User: The target is an antitoxin Xre/MbcA/ParS toxin-binding domain-containing protein from an unclassified Acidovorax, possibly just one domain of it.

Target sequence: MNRHSESPENVPTPSHANADTKLDTAVTERTLLQRDLFLRAAEVFGSEGPMWMAKPHDLLNGKSPKEHATNEAGCSKVRQILNSIEYGGVV

Starting nanobody: EVQLQASGGGLVQAGGSLRLSCAASRSTYIIIGTGWYRQAPGKQRELVASINLKGRTEYPDSVKGRFAISRDNAENTVYLQMNSLKPEDTAVYYCNTRTSQFRDFWGQGTQVTVSS

The predicted pose of the binder on its target:
């Protein structure tokens, strides 16, 4: 598993390979992060995980977890919600 | 929207047992937890048992060892088994569910009266 995308500290990067690699890496990392979120939701909800990922959520301003998880920050928020559900107490 | 039907209350002598049921309507929301609360006249409502999505349970010391919460996923129903009942357990008991969208729904209360 690749390390999660870290925000580039500097935009633009001087190297041609760095600019192209950053874009390709960001797309790949977003794809892996979203896939990882679906696996995580399945760990939490079982077969209902995909349904939860598709439904609007108030903590996501009415977006579904899938719609919100378009970047690393969005994926991190969705993961925090899943962790809260799995490890948090009731109420 | 989740509609809850609480039942099973009644009059029982001290040392007796009751089982409360909390049936949830079918919903597009996943229920991540259910809690039983009680409120005696003039007192604040207090949690007496909860069970989360993974089956983890919690009880306050006042009922620990006497009350047991359980869940039947096939019937969308959560039970509270109350054993060794004491007069101080007399209250209206309410169930609450929390959904995966972090919304809370409450059932109607069911009266439990424990006579000495």
């Amino acid at each position: 598993m690749n390390r999660h995308s870290e925000s580039p500290e500097n935009v633009p990067t001087p190297s041609h390979a760095n600019a192209d690699t950053k874009l390709d890496t960001a797309v790949t990392e977003r794809t892996l992060l979203q896939r990882d979120l679906f696996l995580r939701a399945a760990e939490v909800f079982g077969s209902e995980g995909p349904m939860w990922m598709a439904k609007p959520h108030d903590l996501l301003n009415g977006k579904s977890p899938k719609e919100h998880a378009t970047n690393e920050a969005g994926c991190s928020k969705v993961r925090q919600i899943l962790n809260s559900i799995e490890y948090g107490g009731v109420v | 929207e989740v509609q809850l039907q609480a039942s099973g209350g009644g009059l029982v002598q001290a040392g007796g047992s009751l089982r409360l049921s909390c049936a949830a309507s079918r919903s597009t929301y996943i229920i991540i937890g259910t809690g039983w609360y009680r409120q005696a006249p003039g007192k604040q409502r207090e949690l007496v048992a909860s069970i989360n999505l993974k089956g983890r349970t919690e009880y306050p010391d006042s009922v620990k060892g006497r009350f047991a919460i359980s869940r039947d996923n096939a019937e969308n129903t959560v039970y509270l088994q109350m054993n060794s009942l004491k007069p101080e357990d007399t209250a209206v008991y309410y169930c609450n569910t929390r959904t995966s969208q972090f919304r809370d729904f409450w059932g109607q209360g069911t009266q439990v009266t424990v006579s000495s």

Where does the nanobody sit?

Expert: Its CDR loops meet the target's helical residues V44, F45, W52, I81 and I85, the loop from P56 to L59, and the tail ending in V90 and V91. Numbering runs sequentially along each chain, without an antibody scheme. All structures and binding effects here are computed estimates, untested by experiment.

User: What does I31→Y + G33→R + L53→I do to the nanobody? I31 has no steady contact, G33 grazes target V90, and L53 packs against target V44 and F45.

Expert: By the model, this mutant is about as likely to bind as its parent, the best design so far, so the parent stays. Y31 and R33 find no steady partner. I53 keeps target F45 but loses V44, and may be greasy enough to stand in for leucine.

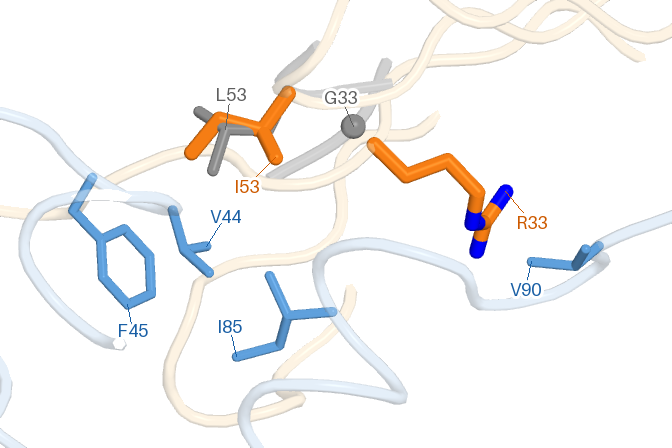
L53→I and G33→R near target V44, F45, I85 and V90, with old side chains gray, new ones orange and target residues blue. Throughout, dashed lines are the polar contacts of just the one model drawn; a bond that most other predictions lack is treated as absent in the text.

User: And Y29→N + G33→P? In CDR1, Y29 has no steady contact, while G33 brushes target V90.

Expert: Binding becomes far less likely, with no reliable pose predicted. Proline may strain the backbone where glycine sat, though the two mutations cannot be separated.

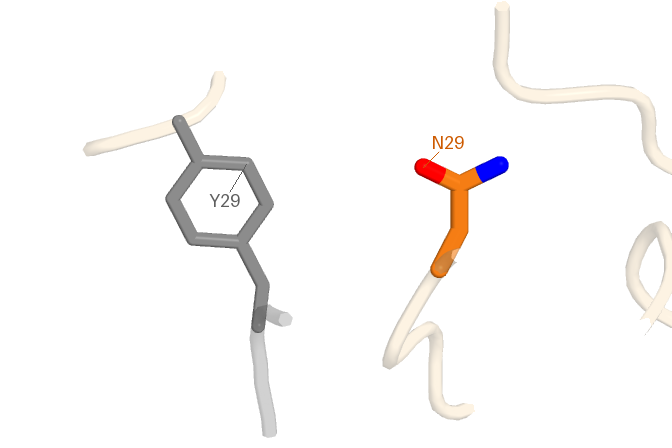
Y29→N laid onto the parent's pose, with no target residue close enough to draw.

User: What about T34→V, at another light contact with target V90?

Expert: The model sees no real difference, and the parent stays. The similarly sized valine grazes V90 too, suggesting that the threonine hydroxyl matters little.

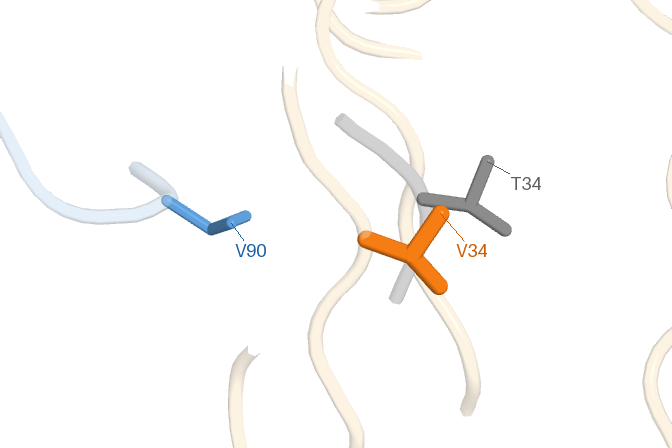
T34→V beside target V90.

User: How does I30→P + T34→M fare? I30 rests on target F45, E48 and M51, and T34 skims V90.

Expert: This mutant is more likely to bind, by the model, and becomes the parent. P30 retains only target F45, and M34 still skims V90. Nearby, binder T28 now packs on target K55, while binder Y29 packs on target P56 and hydrogen-bonds to its backbone. Two hydrogen bonds disappear elsewhere. Proline might stiffen CDR1 in a useful shape, but neither mutation is isolated.

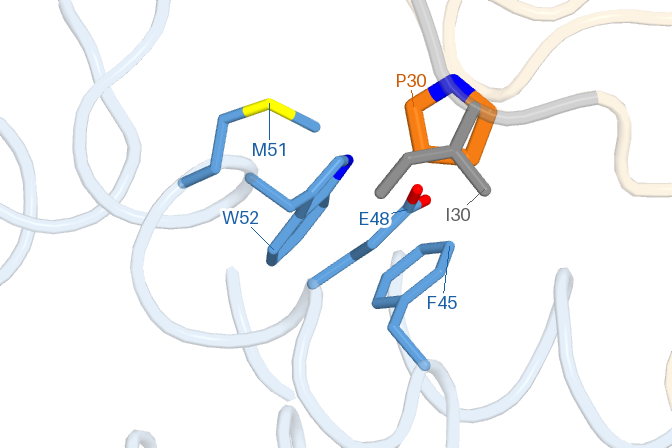
I30→P near target F45, E48, M51 and W52.

User: What happens with S100→D in CDR3? The serine packs on target F45, hydrogen-bonds to W52, and reaches H57 with a backbone hydrogen bond.

Expert: The predicted chance of binding rises, and D100 is carried forward. It keeps both hydrogen bonds and packs on target W52 instead of F45. A carboxylate may be a better acceptor for the tryptophan's ring NH. The gain comes even though binder T28 and Y29 lose their recent contacts.

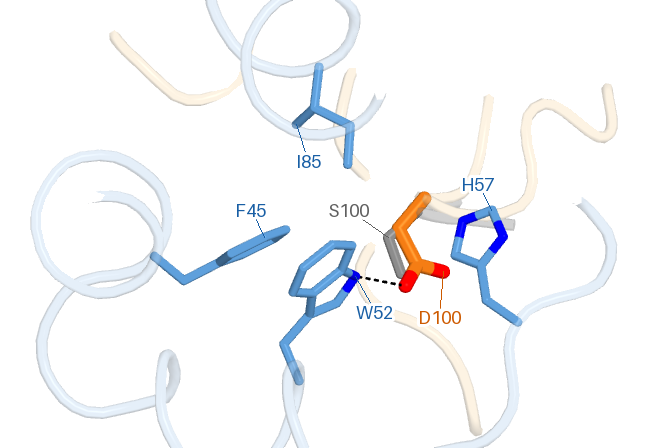
S100→D among target F45, W52, H57 and I85.

User: What does G33→N do to the glycine's faint contact with target V90?

Expert: The modeled likelihood of binding hardly moves, so the parent stays. N33 has no steady partner, and binder S50 and Y37 stop packing on target V90 and V91, respectively. Those tail contacts seem dispensable here.

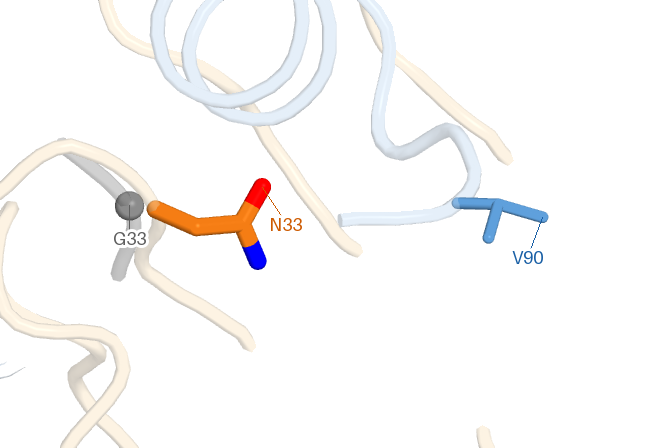
G33→N near target V90.

User: Consider I32→Q + N52→H + F102→Y. I32 packs on target I85, N52 hydrogen-bonds to the backbone of E86, and F102 nestles among H57, L59, I81, S84 and I85.

Expert: The model makes this mutant far less likely to bind and cannot place it confidently. Glutamine and the tyrosine hydroxyl bring polar groups to a largely hydrophobic surface, and histidine may miss the backbone bond. Any of these could be responsible.

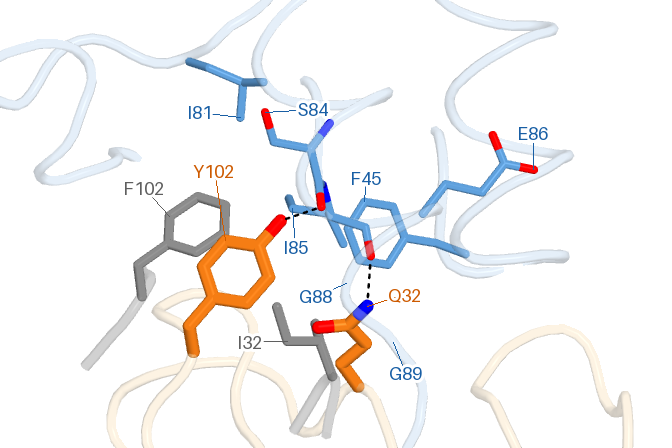
F102→Y and I32→Q near target F45, I81, S84, I85, E86, G88 and G89.

User: And R98→F? This CDR3 arginine lies against target V91.

Expert: Binding is far less likely by the model, and no dependable pose emerges. Arginine offers a flexible stalk and a charged tip, which may suit the end of the target chain as a rigid ring cannot.

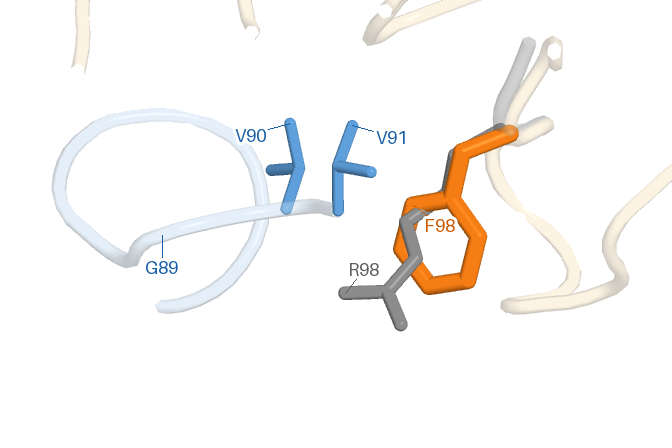
R98→F beside target G89, V90 and V91.

User: What about R56→F + F102→E? Binder R56 lightly touches target E86 and Y87, while F102 fills the pocket lined by target L59, I81 and I85.

Expert: The predicted chance of binding drops sharply, leaving no trustworthy pose. Burying a charge among those hydrophobic side chains is a plausible cause, although R56→F may contribute.

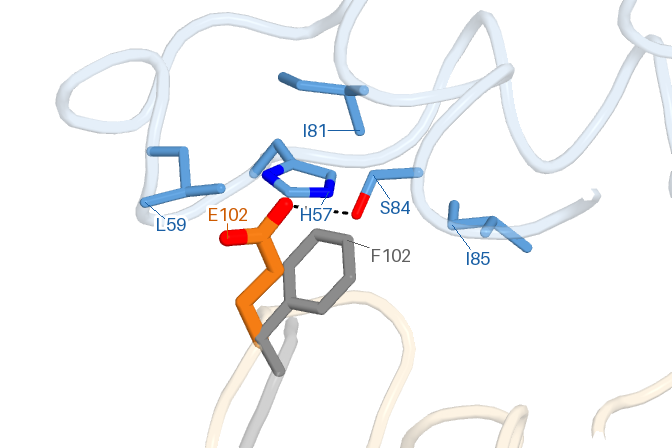
F102→E among target H57, L59, I81, S84 and I85.

User: How does I51→Y + D100→N + R103→Y compare? I51 grazes target V90, D100 bonds to W52 and H57, and R103 brushes D58.

Expert: It is much less likely to bind, according to the model, which settles on no pose. The mutant removes two charges near the target's W52 to D58 stretch and adds bulk in CDR2. The cost cannot be assigned to any one change.

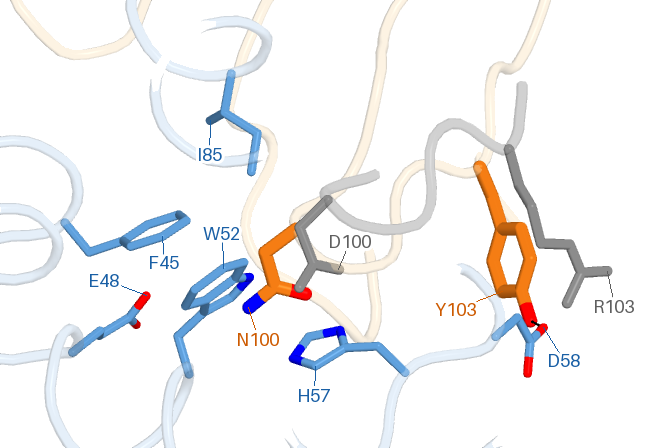
D100→N and R103→Y near target F45, E48, W52, H57, D58 and I85.

User: What of N96→A + F102→L? N96 has no steady partner, and F102 sits in its pocket around target L59 and I85.

Expert: The model finds binding about equally likely, and the parent is retained. L102 packs on target L59, S84 and I85 but no longer on H57 or I81. A96 grazes target V91, and binder Y37 gains a hydrogen bond to the V90 backbone. Hydrophobic bulk at 102 seems to matter more than the ring itself.

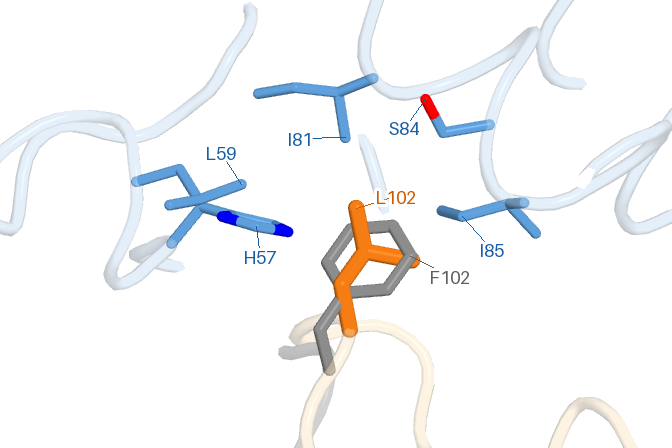
F102→L among target H57, L59, I81, S84 and I85.

User: And L53→V in CDR2, where leucine now packs on target V44?

Expert: The predicted odds of binding are essentially unchanged, as is the parent. V53 only brushes target V44 and I85, while binder I32 picks up F45. A smaller hydrophobic residue appears adequate, perhaps helped by that neighbor.

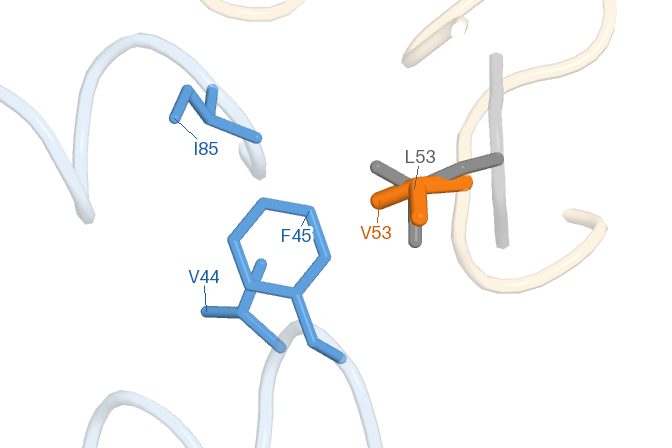
L53→V near target V44, F45 and I85.

User: What does P30→N + G33→T do? P30 leans on target F45, and G33 skims V90.

Expert: The mutant is less likely to bind, by the model. N30 still packs on target F45 and T33 now packs on V90, so the contacts do not explain the decline. A change in CDR1's preferred shape is possible.

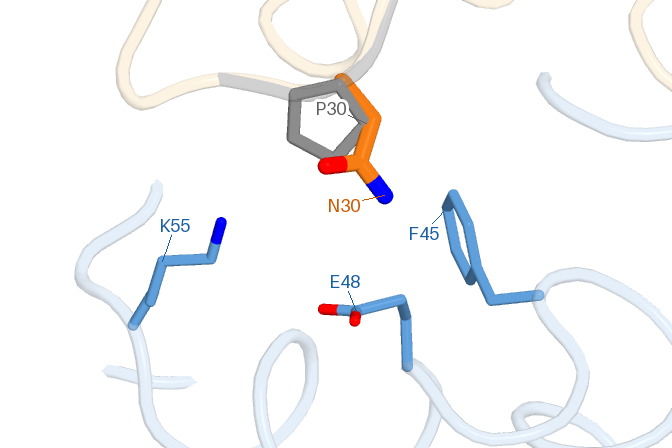
P30→N near target F45, E48 and K55.

User: How about L53→S, at the leucine that rests on target V44?

Expert: By the model, binding becomes less likely. S53 has no steady contact, and binder F102 loses target I81. Since valine is tolerated, serine is probably too small and polar to cover this patch.

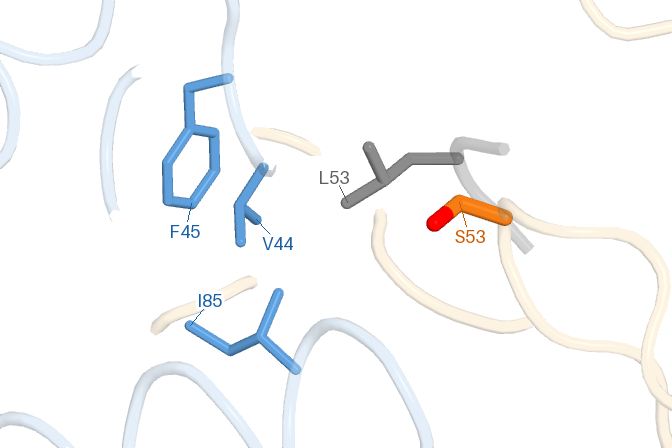
L53→S near target V44, F45 and I85.

User: What happens with Y29→A + M34→D + T57→L? Y29 grazes target P56, M34 grazes V90, and binder T57 has no steady contact.

Expert: The model rates this mutant more likely to bind, making it the new parent. A29 and L57 have no steady partners and D34 still grazes target V90, but binder L53 gains packing on target I85. The benefit may be indirect, through how the loops sit, and no single mutation can be credited.

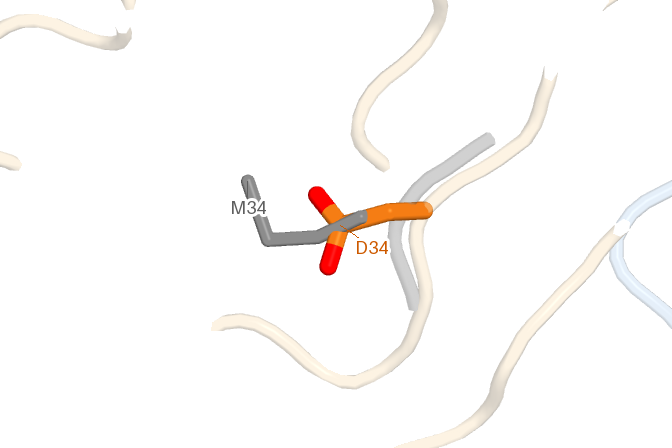
M34→D, with no target residue close enough to draw.

User: And S50→R + L53→N + R98→K? S50 packs on target V90, and L53 on V44, F45 and I85. R98 packs on V91 and hydrogen-bonds to the G89 backbone.

Expert: This one is far less likely to bind in the model. R50 packs on target G89 and V90, but N53 only skims V44 and F45. K98 loses the hydrogen bond and merely brushes V90 and V91. Weakening those two sites probably outweighs the added packing, in line with the single mutants at 53 and 98.

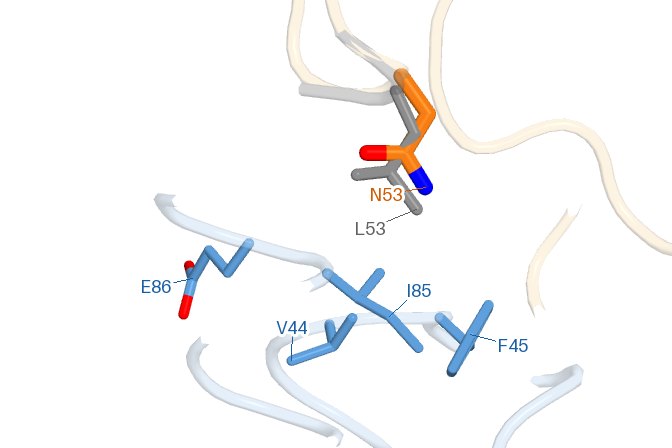
L53→N near target V44, F45, I85 and E86.

User: What about I51→H + F102→D? I51 lightly touches target V90, and F102 occupies the pocket beside target I81 and I85.

Expert: Predicted binding is far less likely, with no credible pose. Like glutamate, aspartate would put a charge in a greasy pocket, though H51 may share the blame.

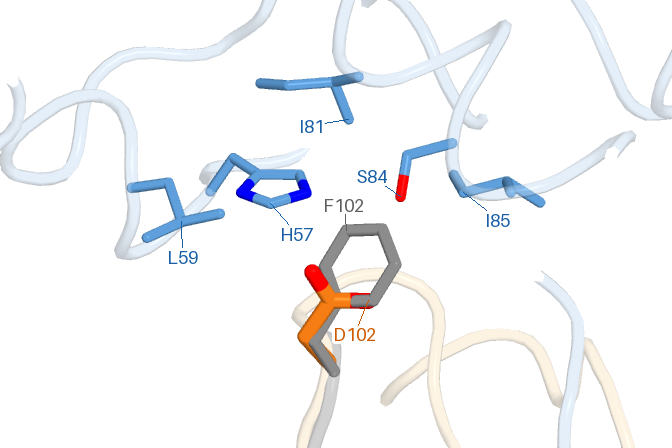
F102→D among target H57, L59, I81, S84 and I85.

User: How does G33→R + L57→I + D100→S fare? G33 brushes target V90, binder L57 has no steady partner, and D100 bonds to target W52 and H57.

Expert: The model finds it much less likely to bind. R33 and I57 make no steady contacts. S100 packs on target F45 and bonds to W52 and H57 only through its backbone. Binder S50, Q101 and F102 each lose a contact too. Undoing the earlier aspartate gain probably contributes, but the other mutations may add to it.

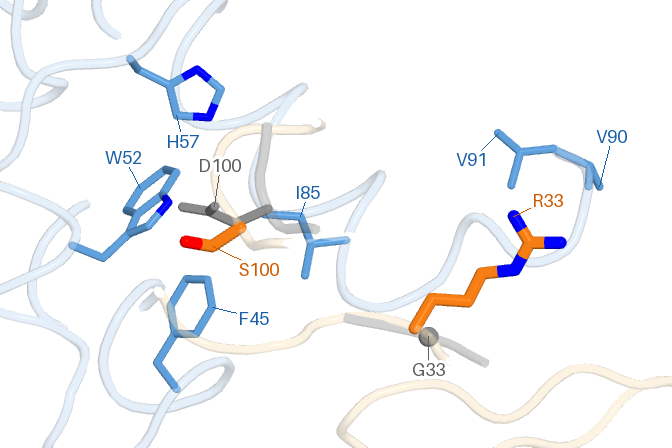
D100→S and G33→R near target F45, W52, H57, I85, V90 and V91.

User: Which design comes out best, and what does this target want?

Expert: The best carries Y29→A + I30→P + T34→D + T57→L + S100→D. By the model, it is far more likely to bind than the starting nanobody, and its interface is confidently predicted.

Final sequence: EVQLQASGGGLVQAGGSLRLSCAASRSTAPIIGDGWYRQAPGKQRELVASINLKGRLEYPDSVKGRFAISRDNAENTVYLQMNSLKPEDTAVYYCNTRTDQFRDFWGQGTQVTVSS

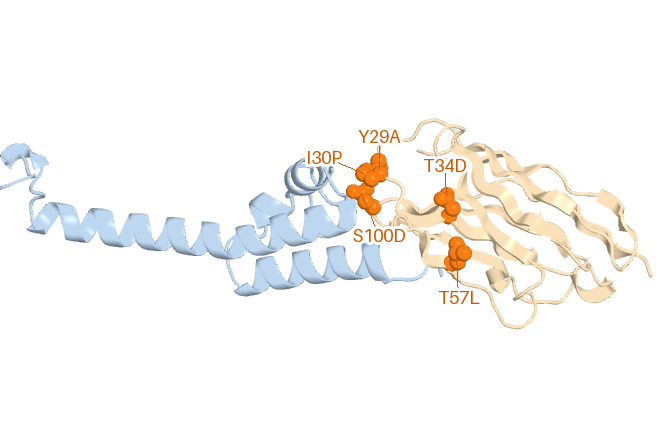
The final complex, with the target pale blue, the binder pale orange and side chains that differ from the start as orange spheres.

The predictions favor hydrophobic cover for the target's helical patch: binder I32 on I85, L53 on V44, F45 and I85, and F102 in the pocket of H57, L59, I81, S84 and I85. Valine is tolerated at 53, as is leucine at 102 alongside N96→A.

Around that core, they favor aspartate at binder 100 for target W52 and H57, and arginine at 98 for target G89 and V91. Binder Y37, N52, K54, R56 and Q101 add hydrogen bonds to the target's backbone, although none is tested alone.

They argue against small or polar residues at 53 and phenylalanine at 98. Acids or tyrosine at 102, and proline at 33, also look best avoided, though that evidence comes only from combined mutations.